Researcher: The target is an ester cyclase from Afipia, possibly one domain of it: MSQPVSSTRRGFLIALALAGSVTQAFAQNTGAHLEANKAVVRTVIEEVQRDGNFANFEKLFAASYVDRTAFPGFANDREGTRNVYLTLRKAFPGFRAVIHRQVAEGDLVTSHKTYHGKHLGEFNGVAPTGRDITFEAIDIMRVRDGQITDHWGVTDIGSLMRQISAR

The starting nanobody, numbered sequentially like the target, is: EVQLQASGGGLVQAGGSLRLSCAASRSVSSFSFVGWYRQAPGKQRELVASINFGGYINYPDSVKGRFAISRDNAENTVYLQMNSLKPEDTAVYYCNTKLGYDRSFWGQGTQVTVSS

In silico complex, binder last:
Amino acid sequence: MSQPVSSTRRGFLIALALAGSVTQAFAQNTGAHLEANKAVVRTVIEEVQRDGNFANFEKLFAASYVDRTAFPGFANDREGTRNVYLTLRKAFPGFRAVIHRQVAEGDLVTSHKTYHGKHLGEFNGVAPTGRDITFEAIDIMRVRDGQITDHWGVTDIGSLMRQISAR
Amino acid sequence: EVQLQASGGGLVQAGGSLRLSCAASRSVSSFSFVGWYRQAPGKQRELVASINFGGYINYPDSVKGRFAISRDNAENTVYLQMNSLKPEDTAVYYCNTKLGYDRSFWGQGTQVTVSS
């Protein structure tokens, strides 16, 4: 019966330590993982979409990257995504993204953004209008091993086209 | 909604040329994507030319160098110039436009027949 008392006392302390360790590891692992993933996505938005800085593009996007919602006629890989932003930046000097909110769960990061720019280059066959433009996007990026592997998004490209087509 | 009217099909001898036109009921510049597809007897519809809002033009290898897509914003019209036509190009040709990602609009088809 000394074994049951010691085992019970030791088992209770082990169970509390295990429960505490699992709870603490779960909370830290979840929190730290989510914040690291948000930081990767924030870095992409700030370097590429806000600043037009592609120096770290292939470091931030995995070689296996797939855009699951690529615009028709753009490739669904890293180069397709690069080309979308180069297209926008060419037509809208001063193109930049503003993050409104980000949420993370599991390996996914959702971002709500507004894009801004001035229509100073040809876009979709439309000559420069000089107009300031703004349009919204919501996207989801999967992050694995510090790199973006997948993208789903809705970008209000229709609003952009209406803004530059109005005469 | 969006209405598309394709025309310019017909009978042509191998080696000949045709120009297809697709008139749109709204500005061609309002579409994120414009394209031409074809469907031959017993085959699935396939893309033969497209241009998107980035100015990227795509052709499958079967028509590359022979077909050219273009658009005329002033006429709200999309064109397909088809040169060096082969009997294998015989199909019904359709124009397509997209708003945003996937909202597609289709014109009625125009028959192209290439005789040997």
């Amino acid at each position: 019966m000394s074994q049951p008392v010691s085992s019970t006392r030791r088992g209770f302390l082990i169970a509390l330590a295990l429960a505490g360790s699992v709870t603490q590891a779960f909370a830290q692992n979840t929190g730290a993982h989510l914040e690291a993933n948000k930081a990767v996505v924030r870095t992409v938005i700030e370097e590429v979409q806000r600043d037009g800085n592609f120096a770290n593009f292939e470091k931030l996007f995995a070689a296996s990257y797939v855009d699951r919602t690529a615009f028709p006629g753009f490739a669904n890989d890293r180069e397709g995504t690069r080309n979308v932003y180069l297209t926008l930046r060419k037509a809208f000097p001063g193109f930049r993204a503003v993050i409104h909110r980000q949420v993370a769960e599991g390996d996914l990061v959702t971002s709500h953004k507004t894009y801004h720019g001035k229509h100073l280059g040809e876009f979709n066959g439309v000559a420069p209008t000089g107009r300031d433009i703004t349009f919204e996007a919501i996207d989801i990026m999967r992050v694995r091993d510090g790199q973006i592997t997948d993208h789903w998004g809705v970008t209000d490209i229709g609003s952009l086209m209406r803004q530059i087509s109005a005469r | 909604e969006v209405q598309l009217q394709a025309s310019g099909g017909g009978l042509v001898q191998a080696g000949g040329s045709l120009r297809l036109s697709c008139a749109a009921s709204r500005s061609v510049s309002s579409f994120s994507f414009v394209g031409w597809y074809r469907q031959a007897p017993g085959k699935q519809r396939e893309l033969v030319a497209s241009i998107n809002f980035g100015g990227y033009i795509n052709y499958p290898d079967s028509v590359k160098g022979r077909f050219a897509i273009s658009r005329d914003n002033a006429e709200n019209t999309v064109y397909l110039q088809m040169n060096s036509l082969k009997p294998e190009d015989t199909a019904v040709y359709y124009c397509n436009t997209k708003l945003g990602y996937d909202r597609s609009f289709w014109g009625q088809g125009t028959q192209v027949t290439v005789s040997s």

Modeller: All the structures and binding outcomes here are computer predictions, not measurements.

Researcher: Do Phe53Met and Tyr101Glu together hurt the nanobody's predicted binding?

Modeller: Yes, badly, leaving no reliable docked arrangement. In CDR2, Phe53 nestles among the target's Phe71, Phe74, Thr87, Phe123, Asn124, Ile157 and Met161. In CDR3, Tyr101 lies against target Thr69, Phe71 and Val154 and hydrogen-bonds to Gly153 and Thr155. A flexible chain and a charge probably replace these rings poorly, though either could be responsible.

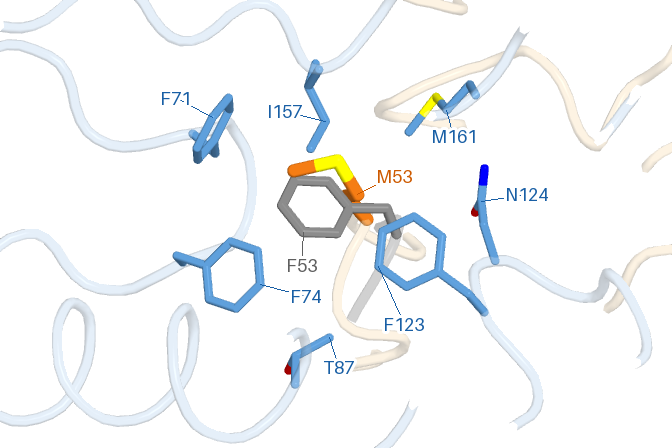
Phe53Met overlaid on the earlier pose near target Phe71, Phe123 and Met161, with the old side chain gray, the new one orange and target residues blue. Dashes in these pictures mark polar contacts in a single prediction; the text follows the consensus of the predictions, so the two can differ.

Researcher: What does Ser29Leu do to the expected affinity?

Modeller: It lowers it sharply, and the complex becomes uncertain. Ser29, in CDR1, hydrogen-bonds through its backbone to the target's Asn124. Leucine has the same backbone, so I suspect its bulk is the problem.

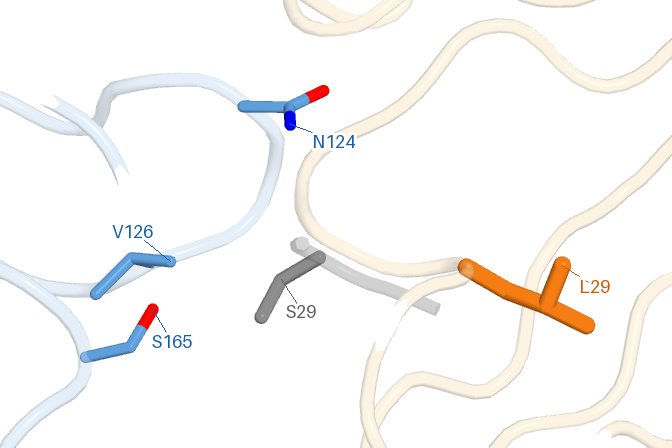
Ser29Leu overlaid on the earlier pose near target Asn124, Val126 and Ser165.

Researcher: Tell me whether modelled binding rises after Phe53Ile with Tyr56His.

Modeller: No, it falls steeply, with no trustworthy pose. Tyr56, in CDR2, rests on the target's Phe74 and Asn83 and hydrogen-bonds to the latter. Histidine is shorter and more polar, while isoleucine lacks Phe53's flat face. Their effects can't be separated.

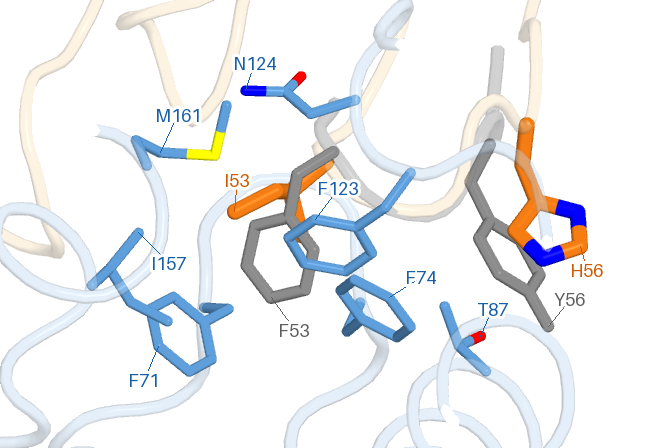
Phe53Ile and Tyr56His, with target Phe71, Phe74, Thr87 and Phe123.

Researcher: Could Phe53Tyr with Asn58Leu give a tighter hold?

Modeller: No, the predicted hold is far looser and the placement doubtful. Tyrosine brings a hydroxyl into largely oily surroundings, and leucine cannot make the hydrogen bond from Asn58, in CDR2, to the backbone of target Gly73. Either might contribute.

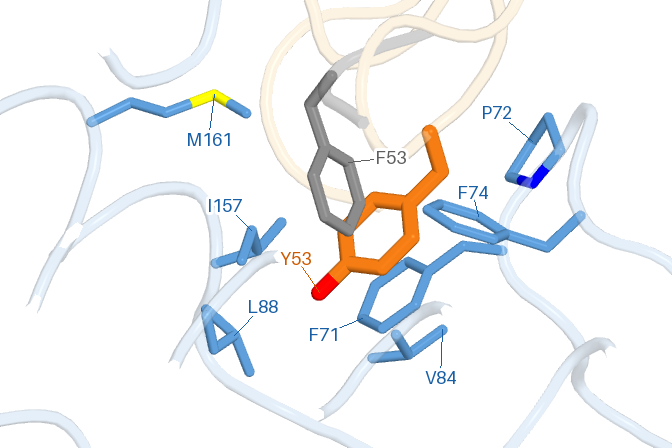
Phe53Tyr overlaid on the earlier pose near target Phe71, Val84 and Leu88.

Researcher: Does Asn52Thr hurt binding?

Modeller: Yes, severely in the prediction, which finds no convincing complex. Asn52, in CDR2, hydrogen-bonds to the backbone of the target's Pro72 and Gly73 and leans on Gly73 and Phe74. Shorter, branched threonine probably cannot match the amide's reach.

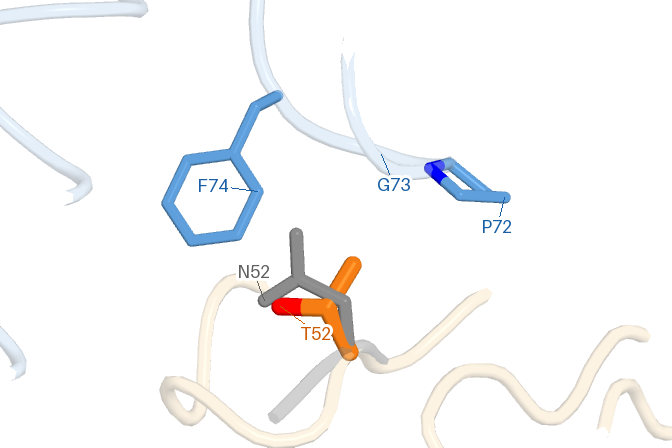
Asn52Thr overlaid on the earlier pose beside target Pro72, Gly73 and Phe74.

Researcher: What does Asn52Thr do to affinity when paired with Gly100Lys?

Modeller: Computed affinity drops heavily, again without a dependable pose. Gly100, in CDR3, only grazes the target's Phe71, Pro72 and Ile157. Since Asn52Thr is so damaging alone, we learn only that lysine doesn't rescue it.

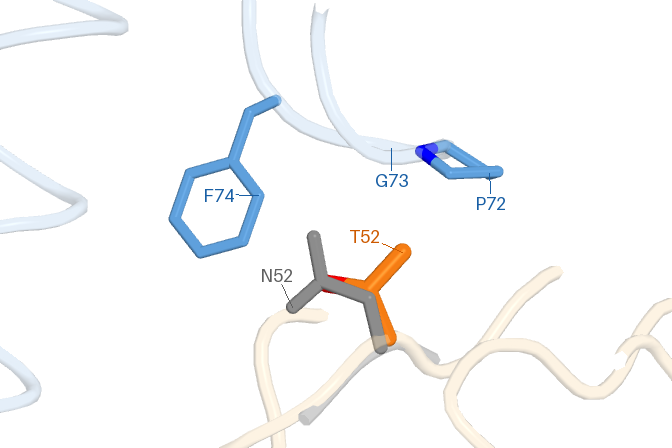
Asn52Thr from the paired mutation, overlaid on the earlier pose beside target Pro72, Gly73 and Phe74.

Researcher: Does binding rise after Phe33Asn with Phe53Leu?

Modeller: No, it is predicted to plunge, and the docking is unresolved. Phe33, in CDR1, covers the target's Pro72, a ring-against-proline contact that asparagine would mimic poorly. Every replacement of Phe53 so far has fared badly, but always alongside another mutation. The starting design remains the current lead.

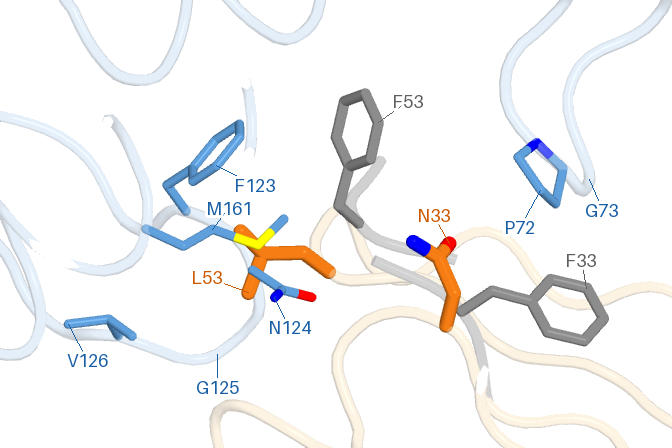
Phe53Leu and Phe33Asn overlaid on the earlier pose near target Pro72, Phe123 and Met161.

Researcher: Could Val28Ile with Val34Met tighten the hold?

Modeller: Yes, the modelled hold is tighter, and both carry forward into the current lead. Neither CDR1 valine touches the target consistently, and their replacements merely brush its Asn124. The nanobody's Ser29 gains a hydrogen bond to target Ser165, and its framework Asn73 gains one to the backbone of Asn124, while Tyr101 loses one to Thr155. The larger side chains may resettle the loop, but neither can be credited alone.

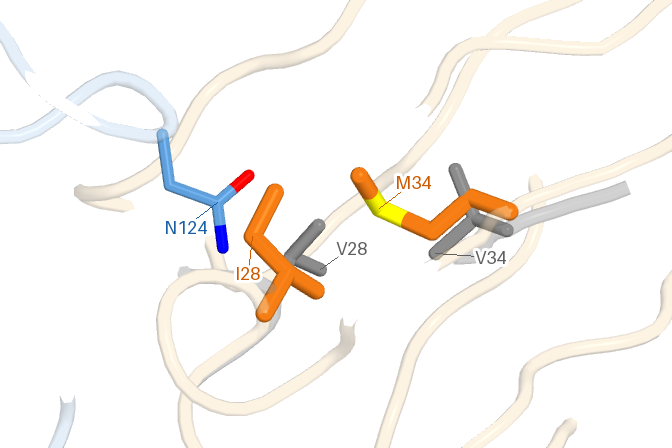
Val28Ile and Val34Met, with target Asn124.

Researcher: Does Phe33Tyr hurt binding?

Modeller: Yes, predicted binding is weaker than the current lead's. Tyrosine keeps the contact with target Pro72 and adds Gly73, and the nanobody's Tyr101 regains its bond to Thr155. These contacts don't explain the loss.

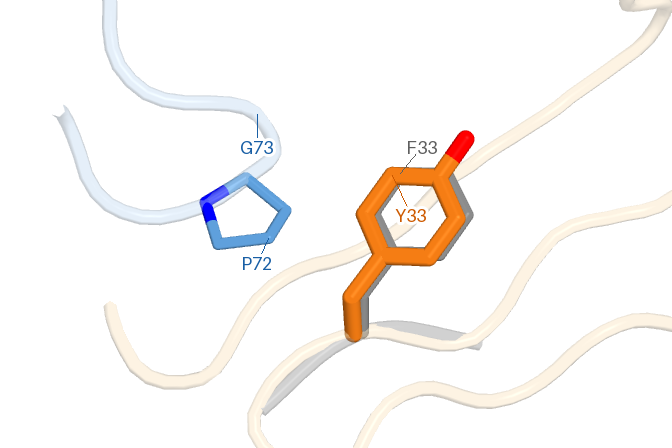
Phe33Tyr beside target Pro72 and Gly73.

Researcher: What do Ser29Leu and Gly54Val do to affinity?

Modeller: They greatly lower the computed affinity, with no credible pose. Leucine cannot form Ser29's side-chain bond to target Ser165, and was already harmful alone. Gly54, in CDR2, skims the target's Phe74 and Thr87, but this round can't show how valine suits that spot.

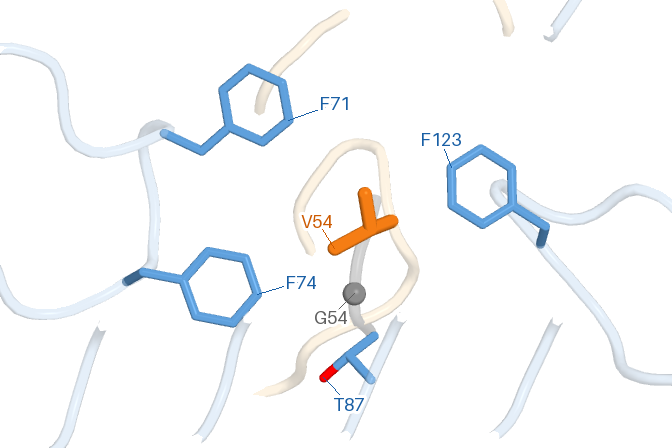
Gly54Val near target Phe71, Phe74, Thr87 and Phe123.

Researcher: Tell me whether binding rises after Ser32Thr.

Modeller: Yes, it rises in the prediction, and Thr32 joins the current lead. Ser32, in CDR1, lightly touches the target's Pro72 and Met161, and threonine reaches Ile157 too. The added methyl plausibly suits these nonpolar neighbours, though the contacts stay faint.

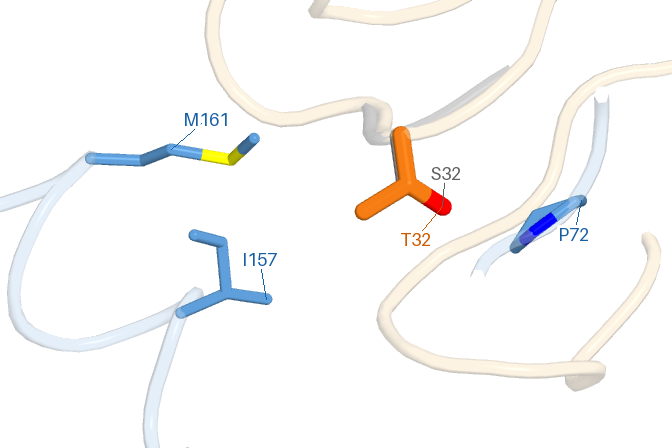
Ser32Thr near target Pro72, Ile157 and Met161.

Researcher: Could Asn58Lys give a tighter hold?

Modeller: No, the expected hold stays similar, so we keep asparagine. In the current lead, Asn58 no longer has a stable target contact. Lysine restores a hydrogen bond to the backbone of target Gly73, but fixing a long, flexible side chain in place may cost as much as the bond returns.

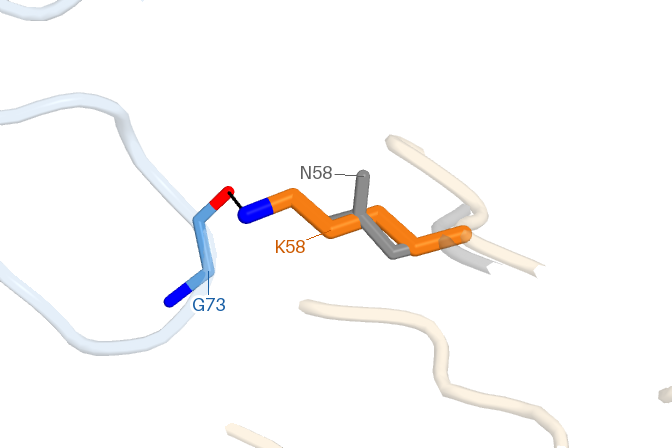
Asn58Lys beside target Gly73.

Researcher: Does Tyr56Ser hurt binding?

Modeller: Yes, modelled binding weakens. Serine gives up tyrosine's packing against target Phe74 and Asn83 and its hydrogen bond to Asn83. The nanobody's Asn52 also loses its bond to the backbone of target Pro72. The ring seems to provide a contact surface while carrying the hydroxyl far enough to bond.

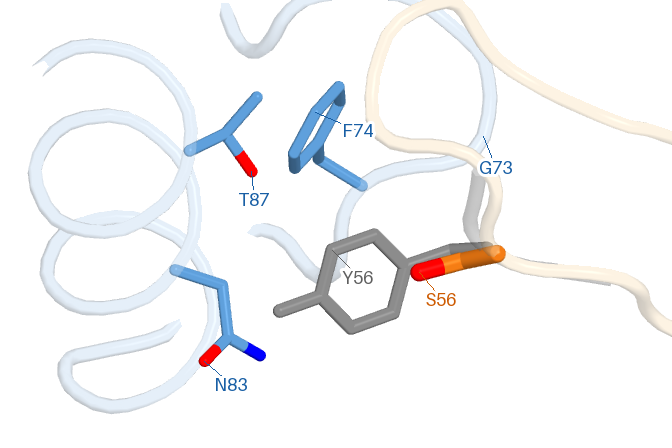
Tyr56Ser near target Gly73, Phe74, Asn83 and Thr87.

Researcher: What does Ser29Ala do to affinity?

Modeller: Nothing meaningful; predicted affinity holds steady, and serine stays. Alanine preserves the backbone bond to target Asn124, and the bond to Ser165 is already absent from the current lead. Taken with the leucine result, this suggests that smallness matters more here than the hydroxyl.

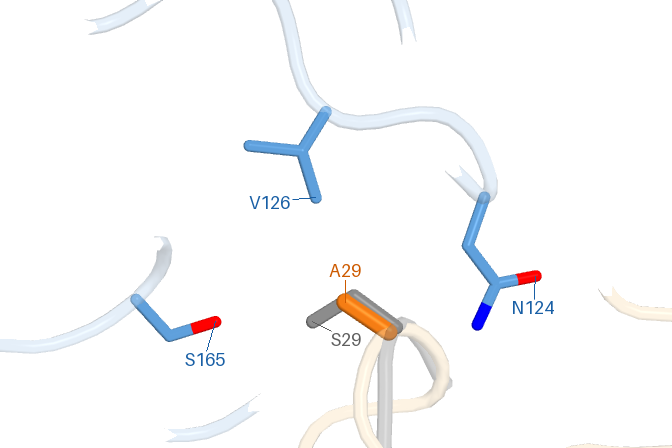
Ser29Ala near target Asn124, Val126 and Ser165.

Researcher: Does binding rise after Tyr101Trp?

Modeller: No, computed binding falls a long way. Tryptophan sits against the target's Phe71 and Pro72, but loses tyrosine's contacts with Thr69 and Val154 and its hydrogen bonds to the backbone of Gly153 and Thr155. The position appears to need tyrosine's shape and hydroxyl, beyond simply an aromatic ring.

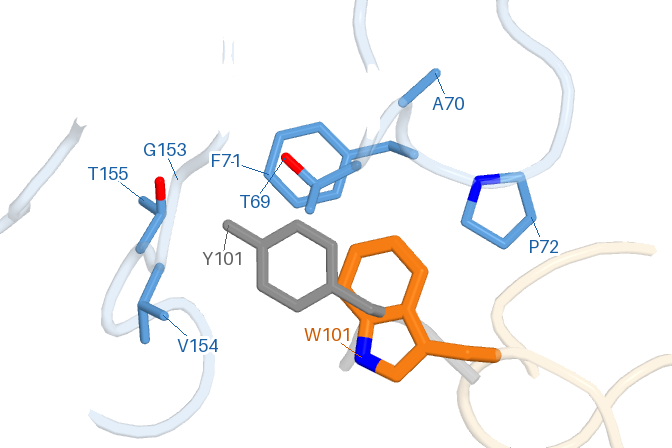
Tyr101Trp among target Thr69, Phe71, Pro72, Gly153, Val154 and Thr155.

Researcher: Could Gly54Phe give a tighter hold?

Modeller: Yes, a tighter hold is predicted, and this becomes the current lead. Where glycine only skimmed the surface, phenylalanine fits against the target's Phe71, Phe74, Leu88 and Phe123, probably filling spare hydrophobic space.

Other nanobody residues adjust. Thr32 now meets target Phe71, Tyr101 meets Ala70, and Phe53 forms a backbone-to-backbone hydrogen bond with Asn124. Phe31 loses its backbone bond to target Asn124, and Asn52 loses its bond and packing with Gly73, but the gains apparently outweigh this.

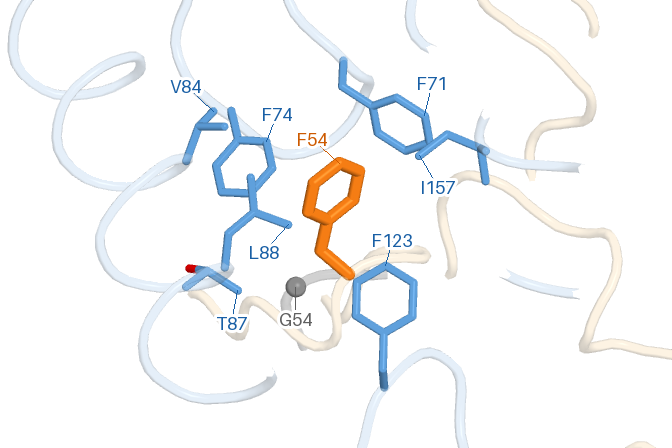
Gly54Phe among target Phe71, Phe74, Leu88 and Phe123.

Researcher: Which design is best overall?

Modeller: The one carrying Val28Ile, Ser32Thr, Val34Met and Gly54Phe, which has a confidently modelled interface and far better predicted binding than the start.

Its sequence is: EVQLQASGGGLVQAGGSLRLSCAASRSISSFTFMGWYRQAPGKQRELVASINFFGYINYPDSVKGRFAISRDNAENTVYLQMNSLKPEDTAVYYCNTKLGYDRSFWGQGTQVTVSS

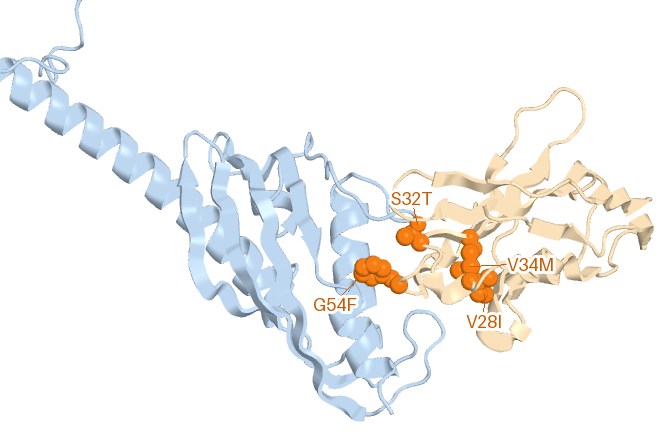
The whole final complex, with the target pale blue, the nanobody pale orange and side chains that differ from the start as orange spheres.

Researcher: What does this target want from a binder?

Modeller: The predictions favor phenylalanines at nanobody positions 53 and 54, against the hydrophobic patch formed by target Phe71, Phe74, Leu88, Phe123, Ile157 and Met161. The evidence is firmer for 54, since 53 is never changed alone.

Around that core, they favor Phe33 and Thr32 against target Pro72, with Asn52 bonding to its backbone. Tyr56 should reach target Asn83, and Tyr101 should lie along the target's Thr69 to Pro72 stretch. The target's Asn124 takes hydrogen bonds from the backbones of nanobody Ser29 and Phe53 and from framework Arg71 and Asn73. Position 29 is best kept small, Ile28 and Met34 are supported as a pair, and position 58 accepts asparagine or lysine.

The predictions argue against leucine at 29, tyrosine at 33, threonine at 52, serine at 56 and tryptophan at 101. Even conservative-looking swaps can be costly at established contacts, while the predicted gains come from enlarging residues that touch the target little or not at all.